Target, a PadR-like transcriptional regulator from Halobacteria: MLPLALLYAHEEHQIDGRTRFQKLIFLMQMEGNLENLTPTDTYRFEPYDYGPFSSRLYDDLDAHIERGLIDDSKEKLDEEDDIVKYKYQLKPEGRDFVGEKISDGDIERIVQEAERIVREYGDIRLPDLIDIVYSKYPDYAENSVLR

Starting minibinder, 94 residues: SRRERREVRRLARRLRRVVEELLERFERRPDRVEEEDLRLLDELDEILDELFDLSYGSDDPEVQERIDVILDDFFGSEASLIIQIRRAEIRENQ

Structure prediction before any mutation:
């Protein structure tokens, strides 16, 4: 539910970059009161060298893509250097799915927390976003090799 | 700037080469740490630091976007996860 709610909360229903997706979901879990709502799959983030990371988030994204709720696309920006831009977009079916569930008070609160996260962090460039995560949650920076 | 765009391309190529070499070495000798492995891990850190520095120092939107994509792609990759896991193993066996 969290990935769908985060995409729903974006003005364009879109998140550019899989690492950005990881960091935004992490911030949503750390700064939201999600543990006091209906059961939602939360992710266990590990404090890896480049900050908090959860492999289960990718599994859930793949499941939503297979169900036709999320569209993922990959754009190769430079053929020689194999630089790939990832993009995740909530499809109309995914918007309807979340929209139908908002009348549930707990889902409404999840979407409200996602909206707050998008307002606070959604336009921040990735290097700055990574620095903010480390500054606010130093336990997840313990193994960091980044500055 | 045009110089910064060339530097980004150079850093991206170095990043790819270092990552590929680390993955090949870790597959070939999963139980052993060599001085070259440590050197390559240090070089990886240097490349990432240079990308961060260039991102902060540049006011060119194309440079900023390319660096953001490079970092996002790498940090979210299976390759980076493999390297992170191996680095943690090396730290435990110091």
């Amino acid at each position: 539910m969290l990935p769908l709610a985060l995409l729903y909360a974006h003005e364009e229903h879109q998140i550019d970059g899989r690492t950005r997706f990881q960091k935004l979901i992490f911030l949503m879990q750390m700064e939201g009161n999600l543990e006091n709502l209906t059961p939602t799959d939360t992710y266990r983030f590990e404090p890896y060298d480049y900050g908090p990371f959860s492999s289960r988030l990718y599994d859930d994204l793949d499941a939503h893509i297979e169900r036709g709720l999320i569209d993922d696309s990959k754009e190769k920006l430079d053929e020689e250097d194999d630089i790939v831009k990832y993009k995740y977009q909530l499809k109309p079916e995914g918007r309807d799915f979340v929209g139908e569930k908002i009348s549930d008070g707990d889902i409404e609160r999840i979407v409200q927390e996602a909206e707050r996260i998008v307002r606070e962090y959604g336009d921040i460039r990735l290097p700055d976003l990574i620095d903010i995560v480390y500054s606010k949650y130093p336990d997840y920076a313990e193994n960091s090799v980044l500055r | 700037s045009r110089r910064e765009r060339r530097e980004v391309r150079r850093l991206a190529r170095r990043l790819r080469r270092v990552v590929e070499e680390l993955l090949e070495r870790f597959e070939r000798r999963p139980d052993r740490v060599e001085e070259e492995d440590l050197r390559l891990l240090d070089e990886l850190d240097e490349i990432l630091d240079e990308l961060f520095d260039l991102s902060y120092g540049s006011d060119d939107p194309e440079v900023q976007e390319r660096i953001d994509v490079i970092l996002d792609d790498f940090f979210g990759s299976e390759a980076s996860l493999i390297i992170q896991i191996r680095r943690a193993e090396i730290r435990e066996n110091q």

The site on the target includes the start of a helix at Arg18, Thr19 and Arg20, an aromatic loop with Tyr48 and Tyr50, and a strand-and-loop region from Leu77 to Tyr86. It also takes in Arg125 to Asp131 and the tail ending at Arg147. The binder meets it with four helices. All structures and binding effects here come from computation, not experiment.

The first trial changes phenylalanine 74 to valine in binder helix 3, where the ring rests against target Tyr50. The design ranks lower. Valine makes no lasting target contact, probably because it is too short to reach the tyrosine, and the starting design remains the template.

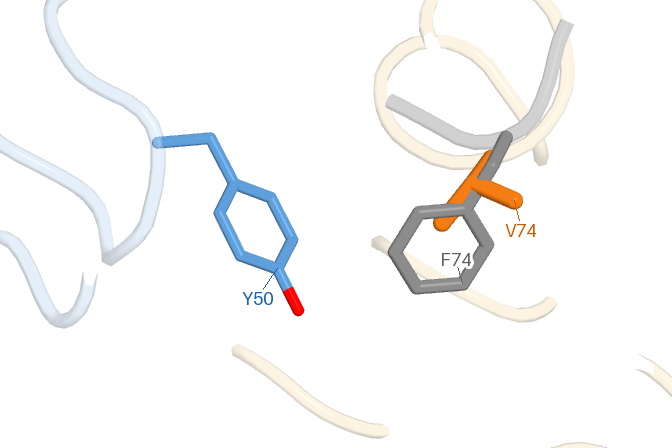
Phenylalanine 74 to valine beside target Tyr50, with the old side chain gray, the new one orange and the target blue. Here and below, any dashes link polar atoms that lie close in one sampled model; some don't hold up in repeat predictions, and the text doesn't count them.

Next, aspartate 68 to leucine is paired with isoleucine 85 to valine. Asp68, in helix 3, only grazes target Arg125, Leu126 and Pro127, while Ile85, in helix 4, has no regular partner on the target. The modelled interaction gets much weaker. Leu68 does settle against Leu126 and Pro127, but binder Asp72 rearranges at target Thr19 and loses its hydrogen bond to the Arg20 backbone. That disturbance may outweigh the added packing, though neither change is tested alone.

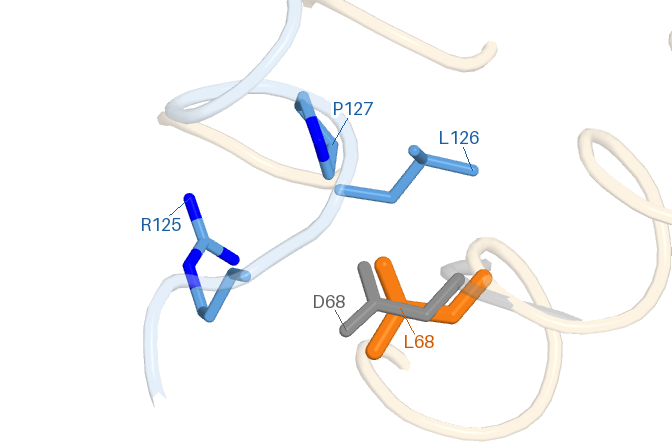
Aspartate 68 to leucine, with target Arg125, Leu126 and Pro127.

The third trial changes aspartate 72 to leucine and phenylalanine 75 to tryptophan, both in helix 3. Asp72 hydrogen-bonds to the backbone of target Arg18, Thr19 and Arg20, and Phe75 lies among target Thr19, Tyr50, Ile130 and Leu146. This pair scores far below the template. Trp75 keeps those neighbors and adds target Leu126, but Leu72 makes none of the hydrogen bonds. The first turn of a helix exposes backbone NH groups that leucine cannot cap, a likely cause, although the larger ring could contribute.

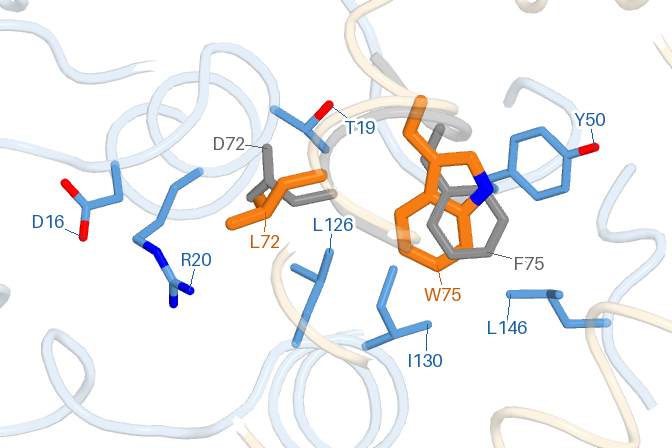
Aspartate 72 to leucine and phenylalanine 75 to tryptophan, with target Thr19, Arg20, Tyr50 and Leu126.

Arginine 9 to lysine, in helix 1, comes with aspartate 45 to proline, in helix 2. Arg9 forms a salt bridge with target Asp78, and Asp45 touches target Val145. The prediction is about level, so neither is kept. Lysine preserves the charge and the bridge, and proline still meets Val145, which may be why so little moves.

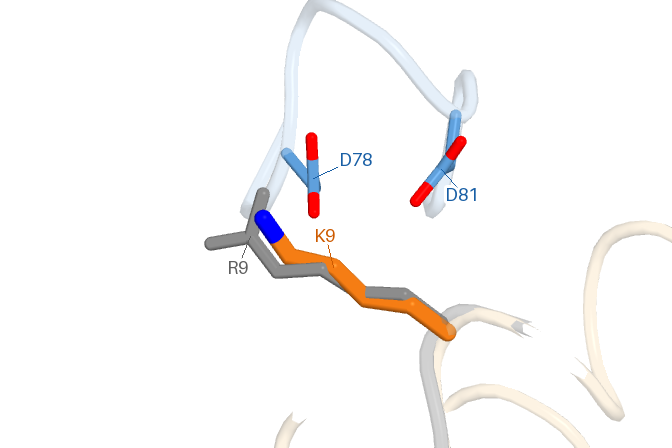
Arginine 9 to lysine, with target Asp78 and Asp81.

Aspartate 45 to isoleucine then alters that same neighbor of target Val145 by itself. It comes out behind in the prediction. Ile45 still touches the valine, while binder Leu48 and Gln84 lose their packing against target Tyr50. The local contacts don't explain why proline is tolerated and isoleucine is not.

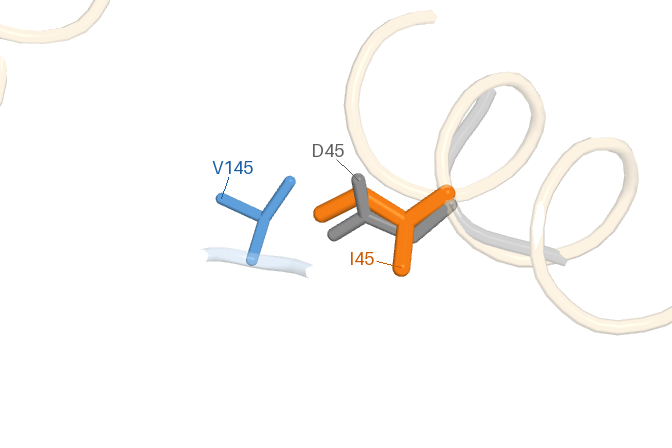
Aspartate 45 to isoleucine, with target Val145.

The sixth trial changes aspartate 49 to asparagine and serine 55 to alanine in binder helix 2. The aspartate lies against target Arg147, and the serine hydrogen-bonds to target Arg125. The design ranks higher and becomes the template. Asn49 adds a hydrogen bond to the Arg147 backbone, Ala55 gives up the Arg125 bonds, and binder Leu71 now reaches target Pro127. An amide can donate to a backbone oxygen where a carboxylate cannot, which may help, but the credit belongs to the pair.

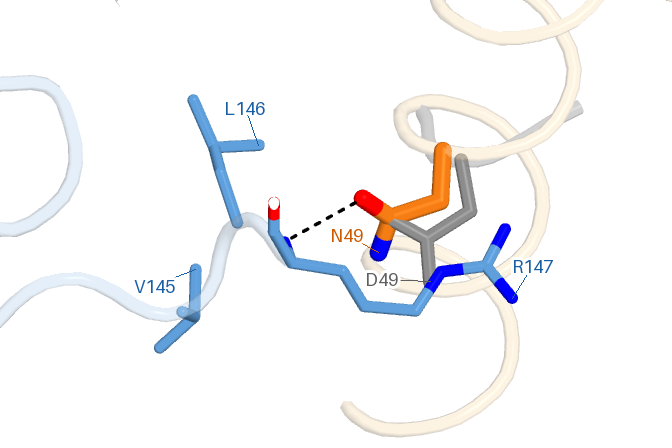
Aspartate 49 to asparagine, with target Val145, Leu146 and Arg147.

Glycine 76 to asparagine follows, in helix 3, where the glycine backbone hydrogen-bonds to target Arg18, Thr19 and Tyr58. The modelled interaction gets weaker. Asn76 bonds to Thr19 and Tyr58 but only leans on Arg18, and binder Asp72 loses its bond to the target Arg20 backbone. A side chain here seems to disturb the close approach to the target helix.

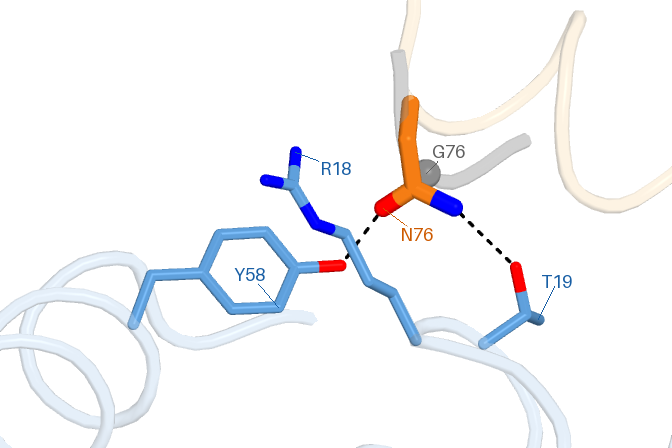
Glycine 76 to asparagine, with target Arg18, Thr19 and Tyr58.

Glycine 76 to tryptophan starts from those same backbone bonds. It is far inferior by the score. The indole spreads over target Arg18, Gln22, Phe53 and Tyr58, but the glycine's hydrogen bonds vanish and binder Asp72 again lets go of target Arg20. Both substitutions suggest there is little room here, so Gly76 stays.

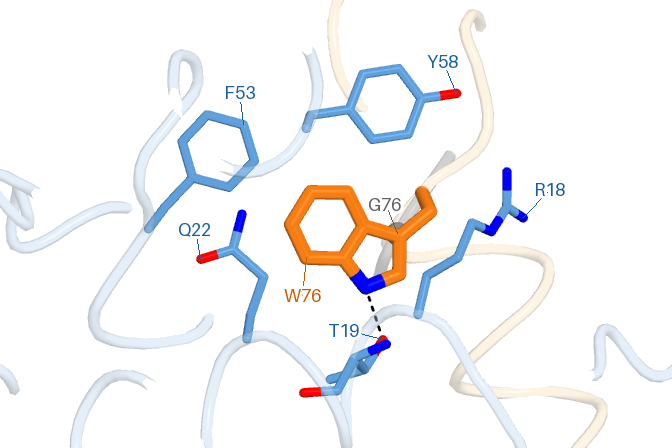
Glycine 76 to tryptophan, with target Arg18, Thr19, Gln22, Phe53 and Tyr58.

The ninth trial combines arginine 16 to glutamine with leucine 81 to glycine. Arg16, in helix 1, skims target Glu80, Asp81 and Asp82, while binder Leu81, in helix 4, sits against target Tyr48. The result ranks far lower. Gln16 remains marginal, Gly81 holds no contact, and binder Gly76 loses its bond to target Tyr58. Removing the leucine is the likelier cause, since glycine offers no side-chain packing and tends to destabilize helices, but the two effects aren't separated.

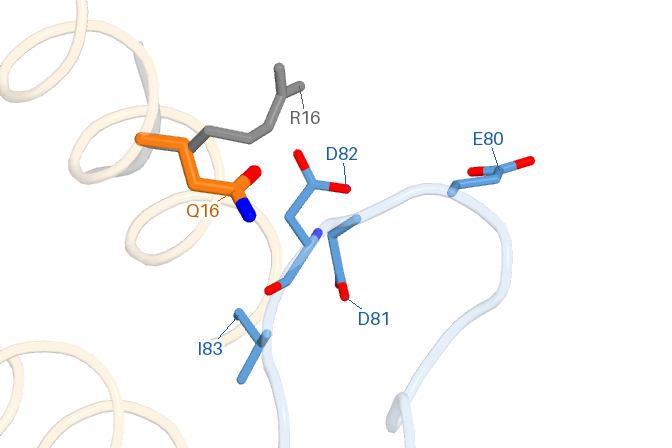
Arginine 16 to glutamine, with target Glu80, Asp81, Asp82 and Ile83.

Tyrosine 56 to arginine, in helix 2, is tried with glutamate 65 to valine, in helix 3. Tyr56 covers target Pro127 and hydrogen-bonds to Asp131, and Glu65 pairs with target Lys85. The design scores about the same, leaving the template in place. Arg56 forms a salt bridge with Asp131 and bonds to the target Arg147 backbone, whereas Val65 loses the Lys85 bridge. Gains and losses may simply cancel.

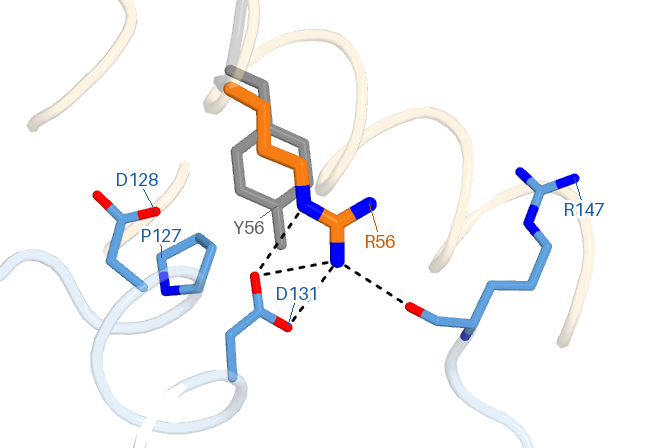
Tyrosine 56 to arginine, with target Pro127, Asp128, Asp131 and Arg147.

Then come tyrosine 56 to isoleucine and aspartate 72 to alanine, replacing the ring on target Pro127 and the carboxylate at the target's Arg18 to Arg20 backbone. This design falls far behind in the prediction. Its placement on the target is too uncertain to read contacts from. Losing the helix cap would fit the earlier leucine result, but the isoleucine may share the blame.

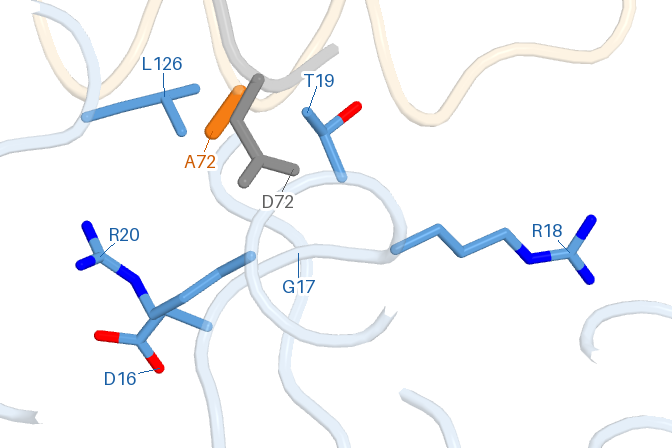
Aspartate 72 to alanine, with target Asp16 through Arg20 and Leu126.

Arginine 13 to glutamate reverses a charge in helix 1 that, in this template, only brushes target Asp81. The ranking is essentially unchanged, and the arginine stays. Glu13 finds no consistent partner, so this peripheral position probably contributes little.

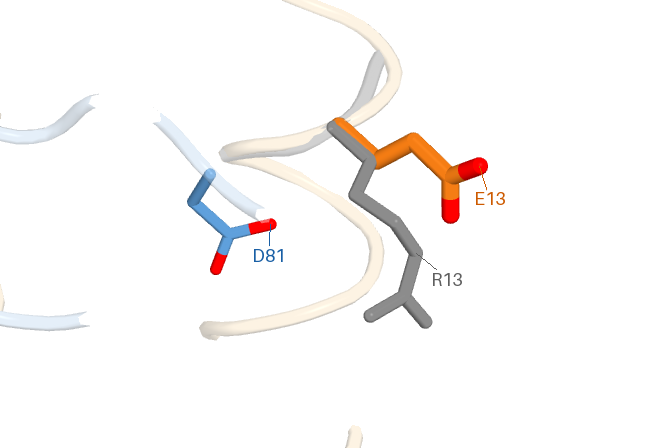
Arginine 13 to glutamate, with target Asp81.

Leucine 48 to valine shortens a helix 2 side chain lying against target Tyr50 and Leu146. It scores above the template and is carried forward. Val48 hardly reaches either residue, while binder Val69 gains contact with target Ile83. The smaller residue might let the binder settle differently, but the contacts give no clear explanation.

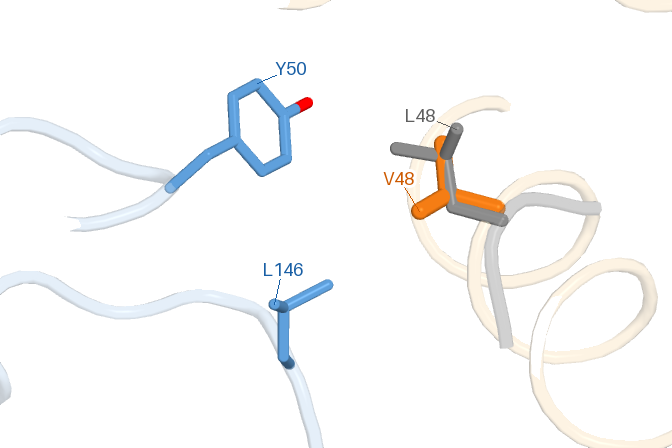
Leucine 48 to valine, with target Tyr50 and Leu146.

The next trial changes alanine 12 to leucine and aspartate 72 to asparagine. Ala12, in helix 1, has no persistent target contact, and Asp72 bonds to the backbone of target Arg18, Thr19 and Arg20. The modelled interaction gets stronger, and both changes enter the template. Leu12 reaches target Ile83, and nearby binder Arg16 bonds to the target Asp82 backbone. Asn72 keeps the bonds to Thr19 and Arg20, though not Arg18. Plausibly, new hydrophobic contact is added while a similarly shaped amide preserves the cap, but neither change is isolated.

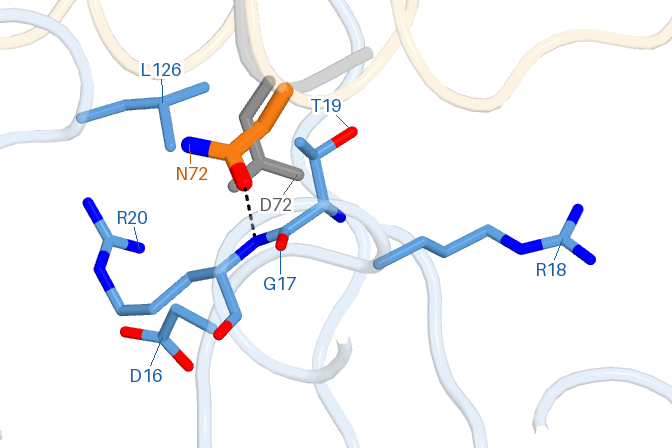
Aspartate 72 to asparagine, with target Asp16 through Arg20 and Leu126.

Asparagine 49 to glutamate is combined with asparagine 72 to histidine. Asn49 now bonds to the backbone of target Val145 and Arg147, and Asn72 to that of target Thr19 and Arg20. The pair ranks far lower and is dropped. Glu49 only grazes Arg147, and His72 hydrogen-bonds to Arg20 but loses the bonds to the target backbone. Glutamate cannot donate as the amide does, and histidine is probably a poor shape for the cap, so either could be responsible.

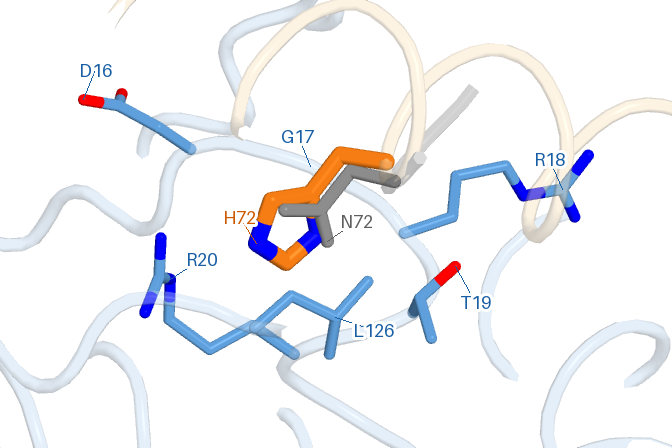
Asparagine 72 to histidine, with target Asp16 through Arg20 and Leu126.

The best design carries alanine 12 to leucine, leucine 48 to valine, aspartate 49 to asparagine, serine 55 to alanine and aspartate 72 to asparagine. It ranks far higher than the start, and its interface is predicted with confidence.

Its sequence: SRRERREVRRLLRRLRRVVEELLERFERRPDRVEEEDLRLLDELDEIVNELFDLAYGSDDPEVQERIDVILNDFFGSEASLIIQIRRAEIRENQ

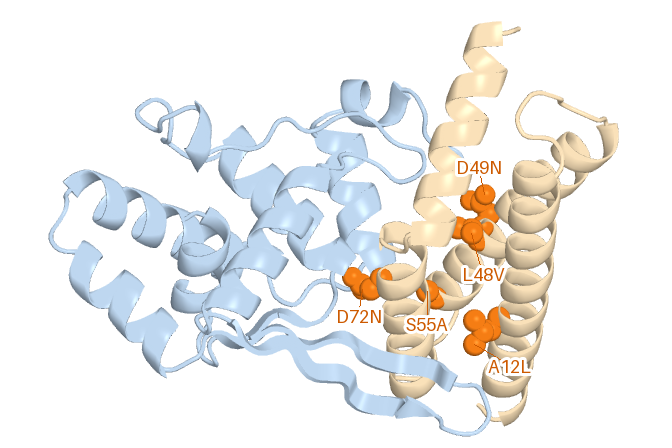
The final complex, with the target pale blue, the binder pale orange and the changed side chains as orange spheres.

For this target, the predictions favor a close fit of binder helix 3 against target Arg18 to Arg20, with a compact hydrogen-bond acceptor, asparagine or aspartate, at binder position 72 and glycine at 76. Around that, they favor keeping binder Phe74 on target Tyr50 and probably binder Leu81 on target Tyr48, with binder Phe75 also part of the hydrophobic contact. Valine is preferred to leucine at binder position 48. An amide at 49 facing the target's tail, alanine at 55 and leucine at 12 facing target Ile83 are supported too, though only through paired changes.

The charged binder positions 9, 13 and 65 look more forgiving. The predictions argue against adding a side chain at 76, shrinking 74 or placing isoleucine at 45. On the less direct evidence of pairs, they also disfavor leucine at 68, glycine at 81, glutamate at 49, and leucine, alanine or histidine at 72.